Nanobody variants against a PRC-barrel domain-containing protein

The site on this PRC-barrel domain-containing protein poses a mixed chemical problem. Its short strands and loops place aliphatic side chains and prolines beside charged residues, so a binder must cover nonpolar surface without stranding charges away from water.

Target sequence: MVDRRLTQMHGLPVVLPDARILGIVHDVVLDEEARTCTHLFVTETTDTIIEGGMHVSIPWSWVRSISDVILLRWFPPTPIPRRPDS

Starting nanobody: QVQLVESGGALVQPGGSLRLSCAASGFTVSTNTVSWYRQAPGKEREWVAAINGLVNLISYEDSVKGRFTISRDDARNTVYLQMNSLKPEDTAVYYCARHLTFRRRGSDYWGQGTQVTVSS

A model of the two together, with the target as the first chain:
Amino acid sequence: MVDRRLTQMHGLPVVLPDARILGIVHDVVLDEEARTCTHLFVTETTDTIIEGGMHVSIPWSWVRSISDVILLRWFPPTPIPRRPDS
Amino acid sequence: QVQLVESGGALVQPGGSLRLSCAASGFTVSTNTVSWYRQAPGKEREWVAAINGLVNLISYEDSVKGRFTISRDDARNTVYLQMNSLKPEDTAVYYCARHLTFRRRGSDYWGQGTQVTVSS
């Protein structure tokens, strides 16, 4: 059985495909109606990856695996601007 | 006083091998991300390989997979890039860099580079 309580997601490092650390999971975002996880809410982000160290929401579909860390399968070109409109 | 010093660059023939070293001071390679980049004349700098000691993860750019191997020696605080089956297109100045870990602000640190030339 492989399961994880949402509180156990808190604090996991989020790792990019090139092995750089994006930040840590602060929370998991749910769609209440669908009852599904939609995003990881990531804080304490690395300034050279996310301009200004801003918090980001990472779509669940970008996650490759969850273990002692969260590994992403893909991440856009860096750095990410402070205001990534649309 | 973070410092990275690359060495081991040389002129080699196609198909040859070369081992680059990145000697680090001011931080511990075993708990940081250290990457290799390269820049050929007239081209933009491109990522080659990385070793993340904090989470024991190694990653390579597709064109070097199976030919290059990144490793580290924690006692010498040094990261290596073993380059096998070298091709003329691998000719570049190779740089190592230390990327910031999470919860830290500032800039990445870069070495001065070491020249690798692959030609017949």

All structures and effects on binding are computed predictions, not measurements. Numbering is sequential along each chain and follows no antibody scheme. Each variant is made from the current lead, initially the starting nanobody, which has no reliably modelled position on the target.

1. L54F/L100F decreases predicted affinity. Aromatic rings replace leucines in the binder's CDR2 and CDR3 loops, but neither this variant nor the start docks reliably, so contacts cannot explain the result. The start remains the current lead.

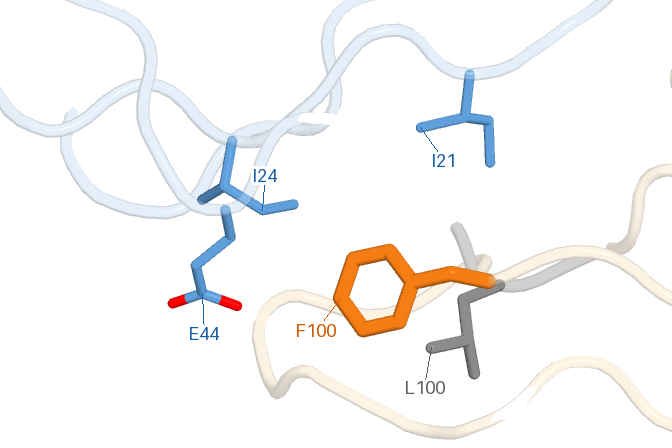
L100F near target Ile21, Ile24 and Glu44, with the old binder laid onto the new pose, the old side chain gray, the new one orange and target residues blue. Only one of the repeated predictions is pictured each time, with dashes for its possible hydrogen bonds; the description keeps to bonds found in a majority of the models.

2. With H99Y/F102T, predicted affinity decreases. CDR3 gains a phenol at one position and trades a phenyl ring for a small polar group at another. The binding mode stays uncertain, as does the cause, and neither replacement is kept.

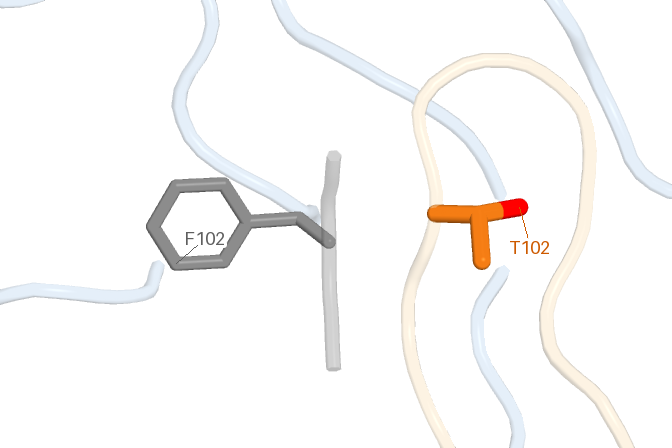
F102T, with the old binder laid onto the new pose and no target residue close enough to draw.

3. L57V/S107R increases predicted affinity and becomes the current lead. A defined complex now appears, in which CDR2 Val57 rests against target Val15 and Ala19 while CDR3 Arg107 forms a salt bridge with target Asp85. Either the compact nonpolar fit or the charge pairing could be responsible.

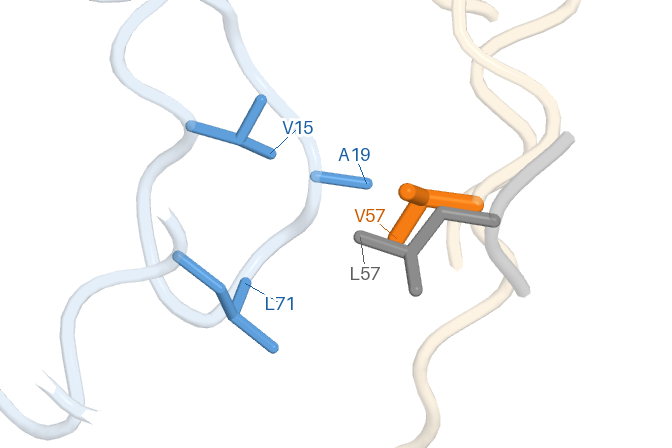
L57V beside target Val15, Ala19 and Leu71.

4. For T33L/S59W, predicted affinity decreases sharply. In the current lead, CDR1 Thr33 lies against target Arg20, and CDR2 Ser59 hydrogen-bonds to the target backbone at Pro17 while contacting Asp18. The variant cannot be placed reliably, perhaps because an indole is too large to take over from the serine hydroxyl.

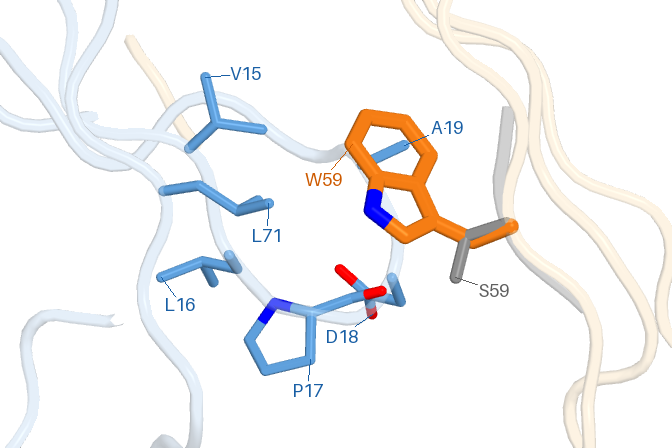
S59W laid onto the earlier pose, near target Pro17, Asp18 and Ala19.

5. L100Q/G106F brings a large decrease in predicted affinity. Binder Leu100 and Gly106, both in CDR3, skim target Asp47 and Thr48, with the leucine also reaching Thr46. The variant has no dependable binding mode. Losing a nonpolar side chain or glycine's backbone freedom may unsettle the loop.

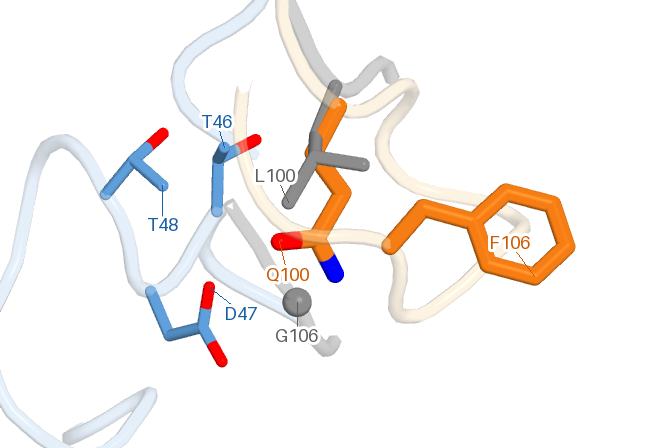
L100Q/G106F beside target Thr46, Asp47 and Thr48.

6. With V57Y/S59H, predicted affinity decreases steeply. Rings replace the binder valine that meets target Val15 and Ala19 and the serine that bonds to the backbone of target Pro17. Docking becomes uncertain, and crowding along this face of CDR2 is a plausible cause.

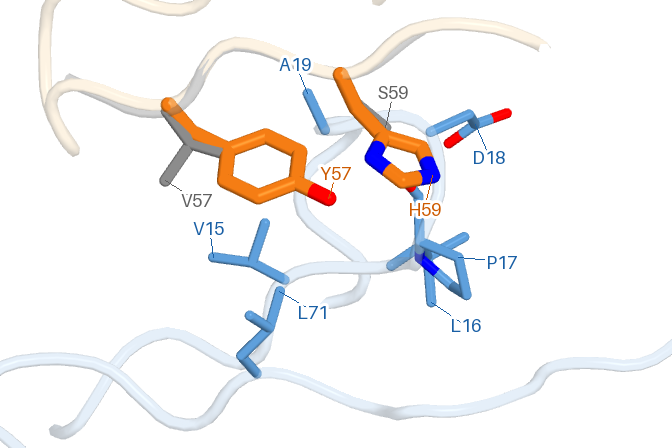
V57Y/S59H laid onto the earlier pose, near target Val15, Pro17, Asp18 and Ala19.

7. G106F/D108G greatly decreases predicted affinity. In the current lead's CDR3, Gly106 grazes target Asp47 and Thr48, and Asp108 leans on that threonine. The variant's placement is unresolved. G106F is shared with variant 5, which casts suspicion on it without isolating it.

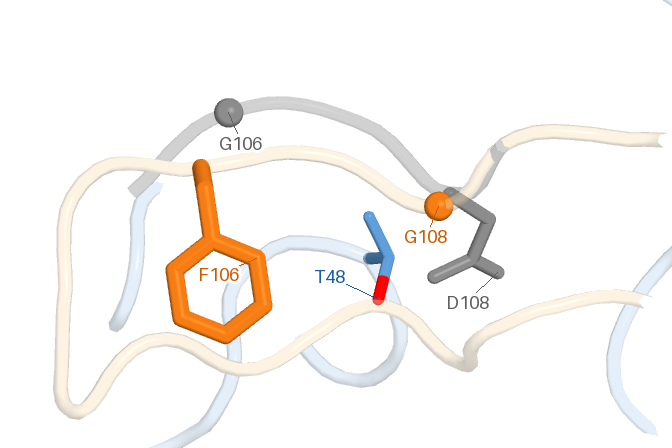
G106F/D108G laid onto the earlier pose, near target Thr48.

8. R104E increases predicted affinity and is carried forward. Arginine and glutamate alike only brush target Asp47 from this CDR3 position, and neighbouring binder Arg103 loses its packing against target Glu44. The contacts do not explain the gain, though less repulsion within an arginine-rich loop might.

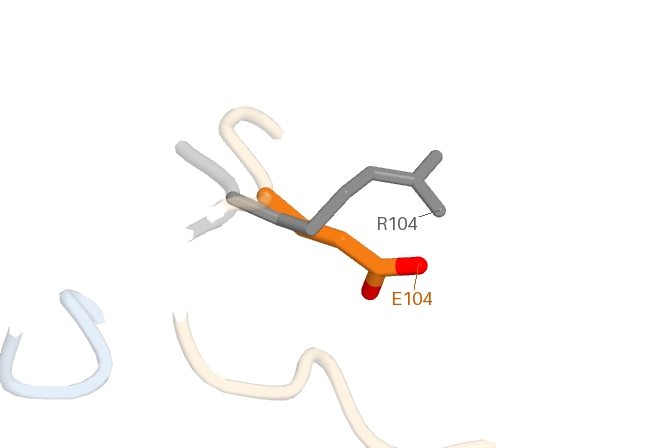
R104E, with no target residue close enough to draw.

9. For S59N/R107K, predicted affinity decreases sharply. Binder Asn59 retains serine's hydrogen bond to the backbone of target Pro17. Binder Arg107 by now only skims target Thr48 and Ser86, and lysine keeps just the threonine contact. These small differences leave so large a decrease unexplained, and the current lead stands.

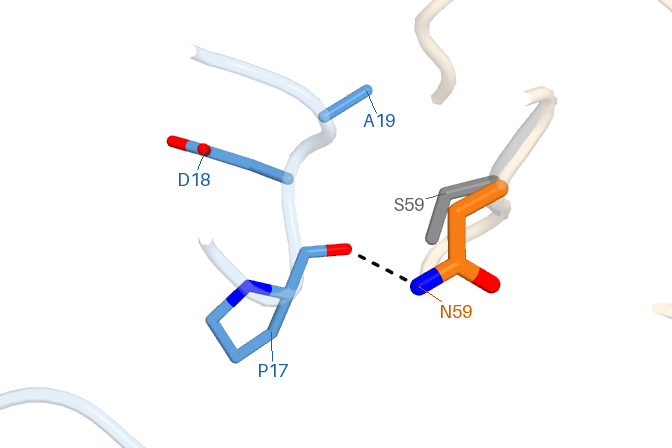
S59N beside target Pro17, Asp18 and Ala19.

10. With T33L/F102L, predicted affinity increases, and both replacements are kept. Binder Leu33 reaches target Ala19 as well as Arg20. CDR3 Leu102 still covers target Ile21 and Ile24, although its backbone loses a hydrogen bond to Thr46. Framework Arg45 and Tyr95 also leave target Pro84, and framework Trp110 leaves target Pro81. A better aliphatic fit may outweigh these losses. Since Leu33 is tolerated here, S59W looks the likelier problem in variant 4.

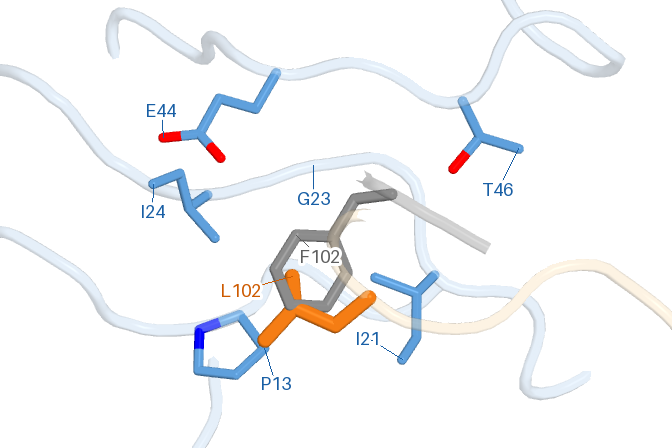
F102L among target Pro13, Ile21, Ile24 and Thr46.

11. L33V increases predicted affinity and joins the current lead. The shorter binder side chain gives up target Ala19 but stays against Arg20, while binder Leu54 gains contact with target Ile21. A compact, β-branched residue may let the neighbouring CDR2 settle closer.

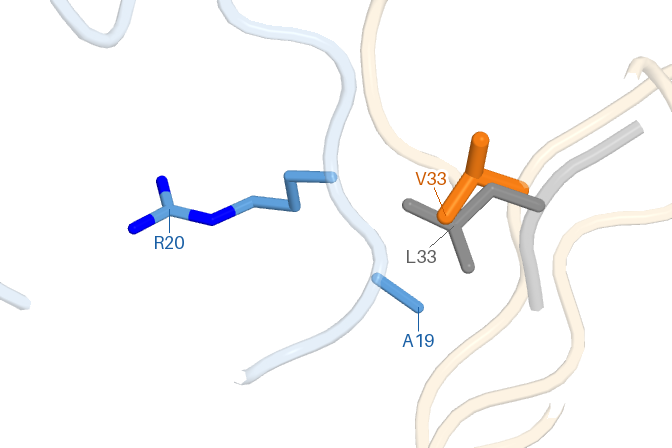
L33V beside target Ala19 and Arg20.

12. N52S/L100R produces a large decrease in predicted affinity. In the current lead, CDR2 Asn52 hydrogen-bonds to the backbone of target Ala19, and binder Leu100 now sits against target Thr46 and Thr48. The variant finds no reliable orientation. Serine may be too short for the bond, or arginine poorly suited to the threonine surface.

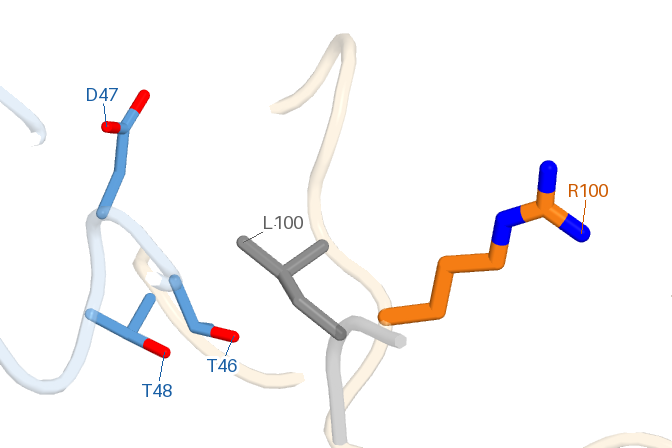
L100R laid onto the earlier pose, near target Thr46, Asp47 and Thr48.

13. With A50N, predicted affinity decreases steeply. The methyl group of CDR2 Ala50 makes only light contact with target Asp18 and Ala19, yet replacing it leaves the docking uncertain. There may be little room for a longer side chain against this loop.

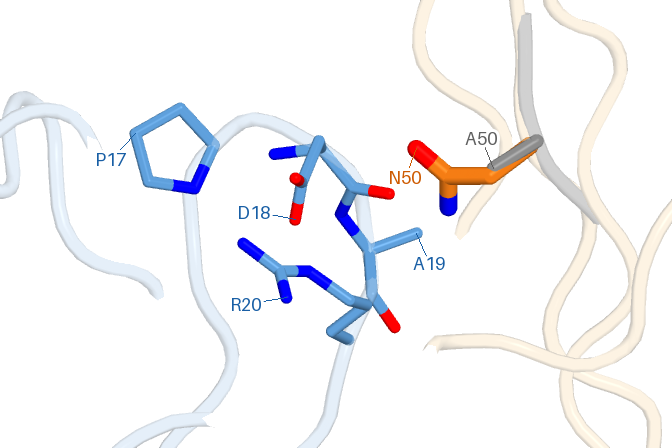
A50N laid onto the earlier pose, near target Pro17, Asp18, Ala19 and Arg20.

14. For V33I/L100P, predicted affinity increases, making this the current lead. Binder Ile33 keeps target Arg20 and adds Ile21, which binder Leu54 releases. Binder Pro100 retains target Thr46 but not Thr48, and binder Arg103 comes to lie against target Ile24 and Glu44. Isoleucine's extra carbon may improve packing, or proline may hold CDR3 in a useful shape; their shares cannot be separated.

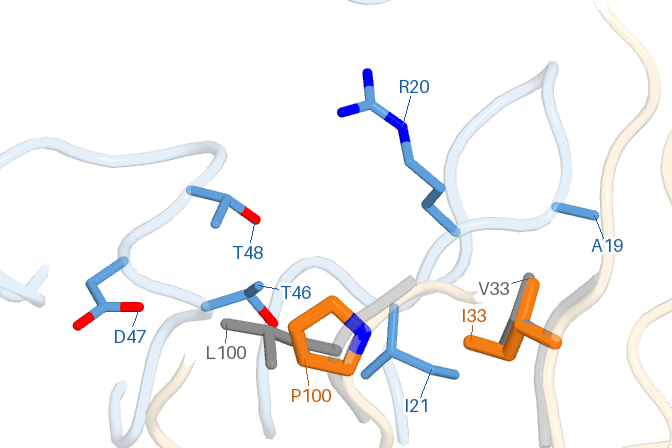
V33I/L100P with target Arg20, Ile21, Thr46 and Thr48.

15. I33N/V55I decreases predicted affinity. Binder Asn33 exchanges packing against target Arg20 and Ile21 for a hydrogen bond to the Ala19 backbone. CDR2 Ile55 keeps target Ile21 and Val69 but shifts from Pro13 to Val15, and binder Val57 loses target Ala19. The new bond may not repay the lost nonpolar contact, and the pair is dropped.

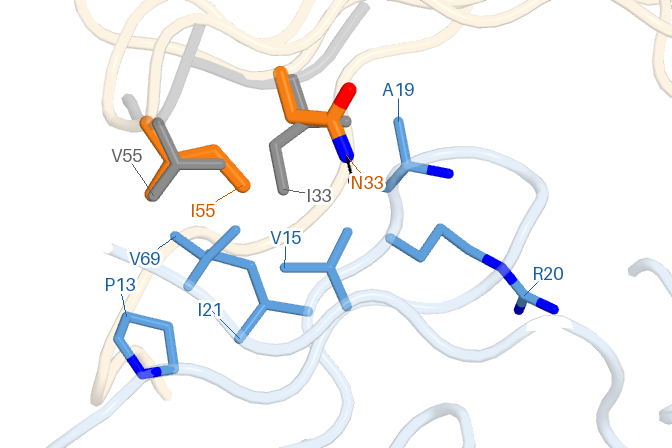
I33N/V55I among target Pro13, Val15, Ala19, Arg20, Ile21 and Val69.

16. With A50F, predicted affinity decreases greatly. A phenyl ring is added where the binder's alanine just reaches target Asp18 and Ala19, and no trustworthy complex results. Polar and nonpolar replacements here both do badly, which points to size as the limit.

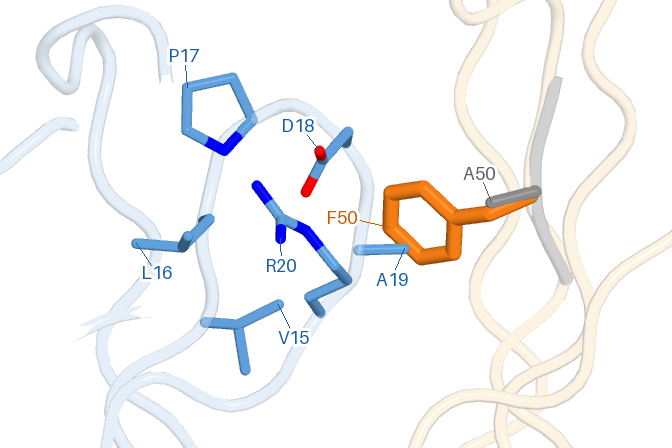
A50F laid onto the earlier pose, near target Pro17, Asp18, Ala19 and Arg20.

17. S35R/R105T sharply decreases predicted affinity. In the current lead, CDR1 Ser35 grazes target Asp18 and CDR3 Arg105 forms a salt bridge with target Asp47. The variant's position is uncertain. Threonine cannot supply that charge pair, and arginine at 35 may be too bulky despite the nearby acid.

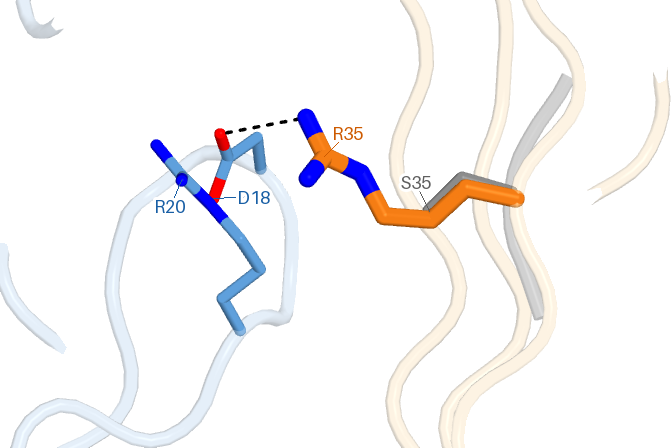
S35R near target Asp18 and Arg20.

The best design is variant 14, which carries T33I/L57V/L100P/F102L/R104E/S107R relative to the start. Its predicted affinity is far higher than the starting nanobody's, and its interface is modelled with confidence.

Final sequence: QVQLVESGGALVQPGGSLRLSCAASGFTVSTNIVSWYRQAPGKEREWVAAINGLVNVISYEDSVKGRFTISRDDARNTVYLQMNSLKPEDTAVYYCARHPTLRERGRDYWGQGTQVTVSS

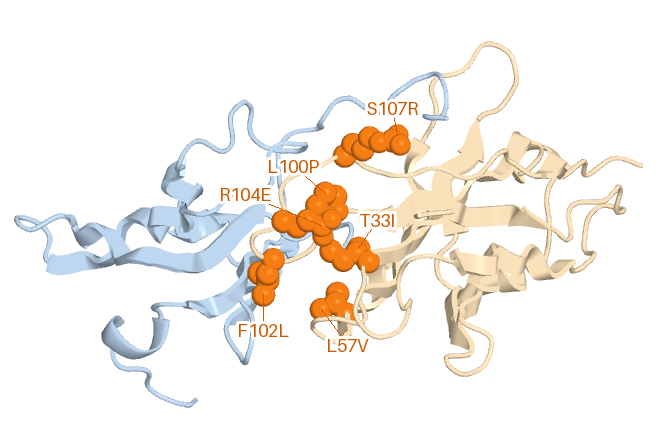
The whole final complex, with the target pale blue, the binder pale orange and side chains that differ from the start as orange spheres.

The predictions favor aliphatic side chains around target Ile21, supplied by binder Ile33, Val55 and Leu102, with Val57 against nearby target Ala19. At binder position 33, valine is preferred to leucine, and isoleucine does well in combination with Pro100. Short polar residues, binder Asn52 and Ser59, hydrogen-bond to the target backbone at Ala19 and Pro17, while binder Trp47 and His99 meet target Asp18 and Arg20.

In CDR3, the favored design sets Pro100 against target Thr46 and pairs Arg103 and Arg105 with target Glu44 and Asp47, although glutamate is preferred to arginine at the intervening position 104. Framework Tyr37, Arg45 and Trp110 cover target Ile80, a modelled contact that no replacement probes directly.

The clearest thing to avoid is a larger side chain at binder position 50. Paired replacements also argue, less directly, against bulk at binder positions 35, 57, 59 and 106, against phenylalanine, glutamine or arginine at 100, and against giving up Asn52 or Arg105.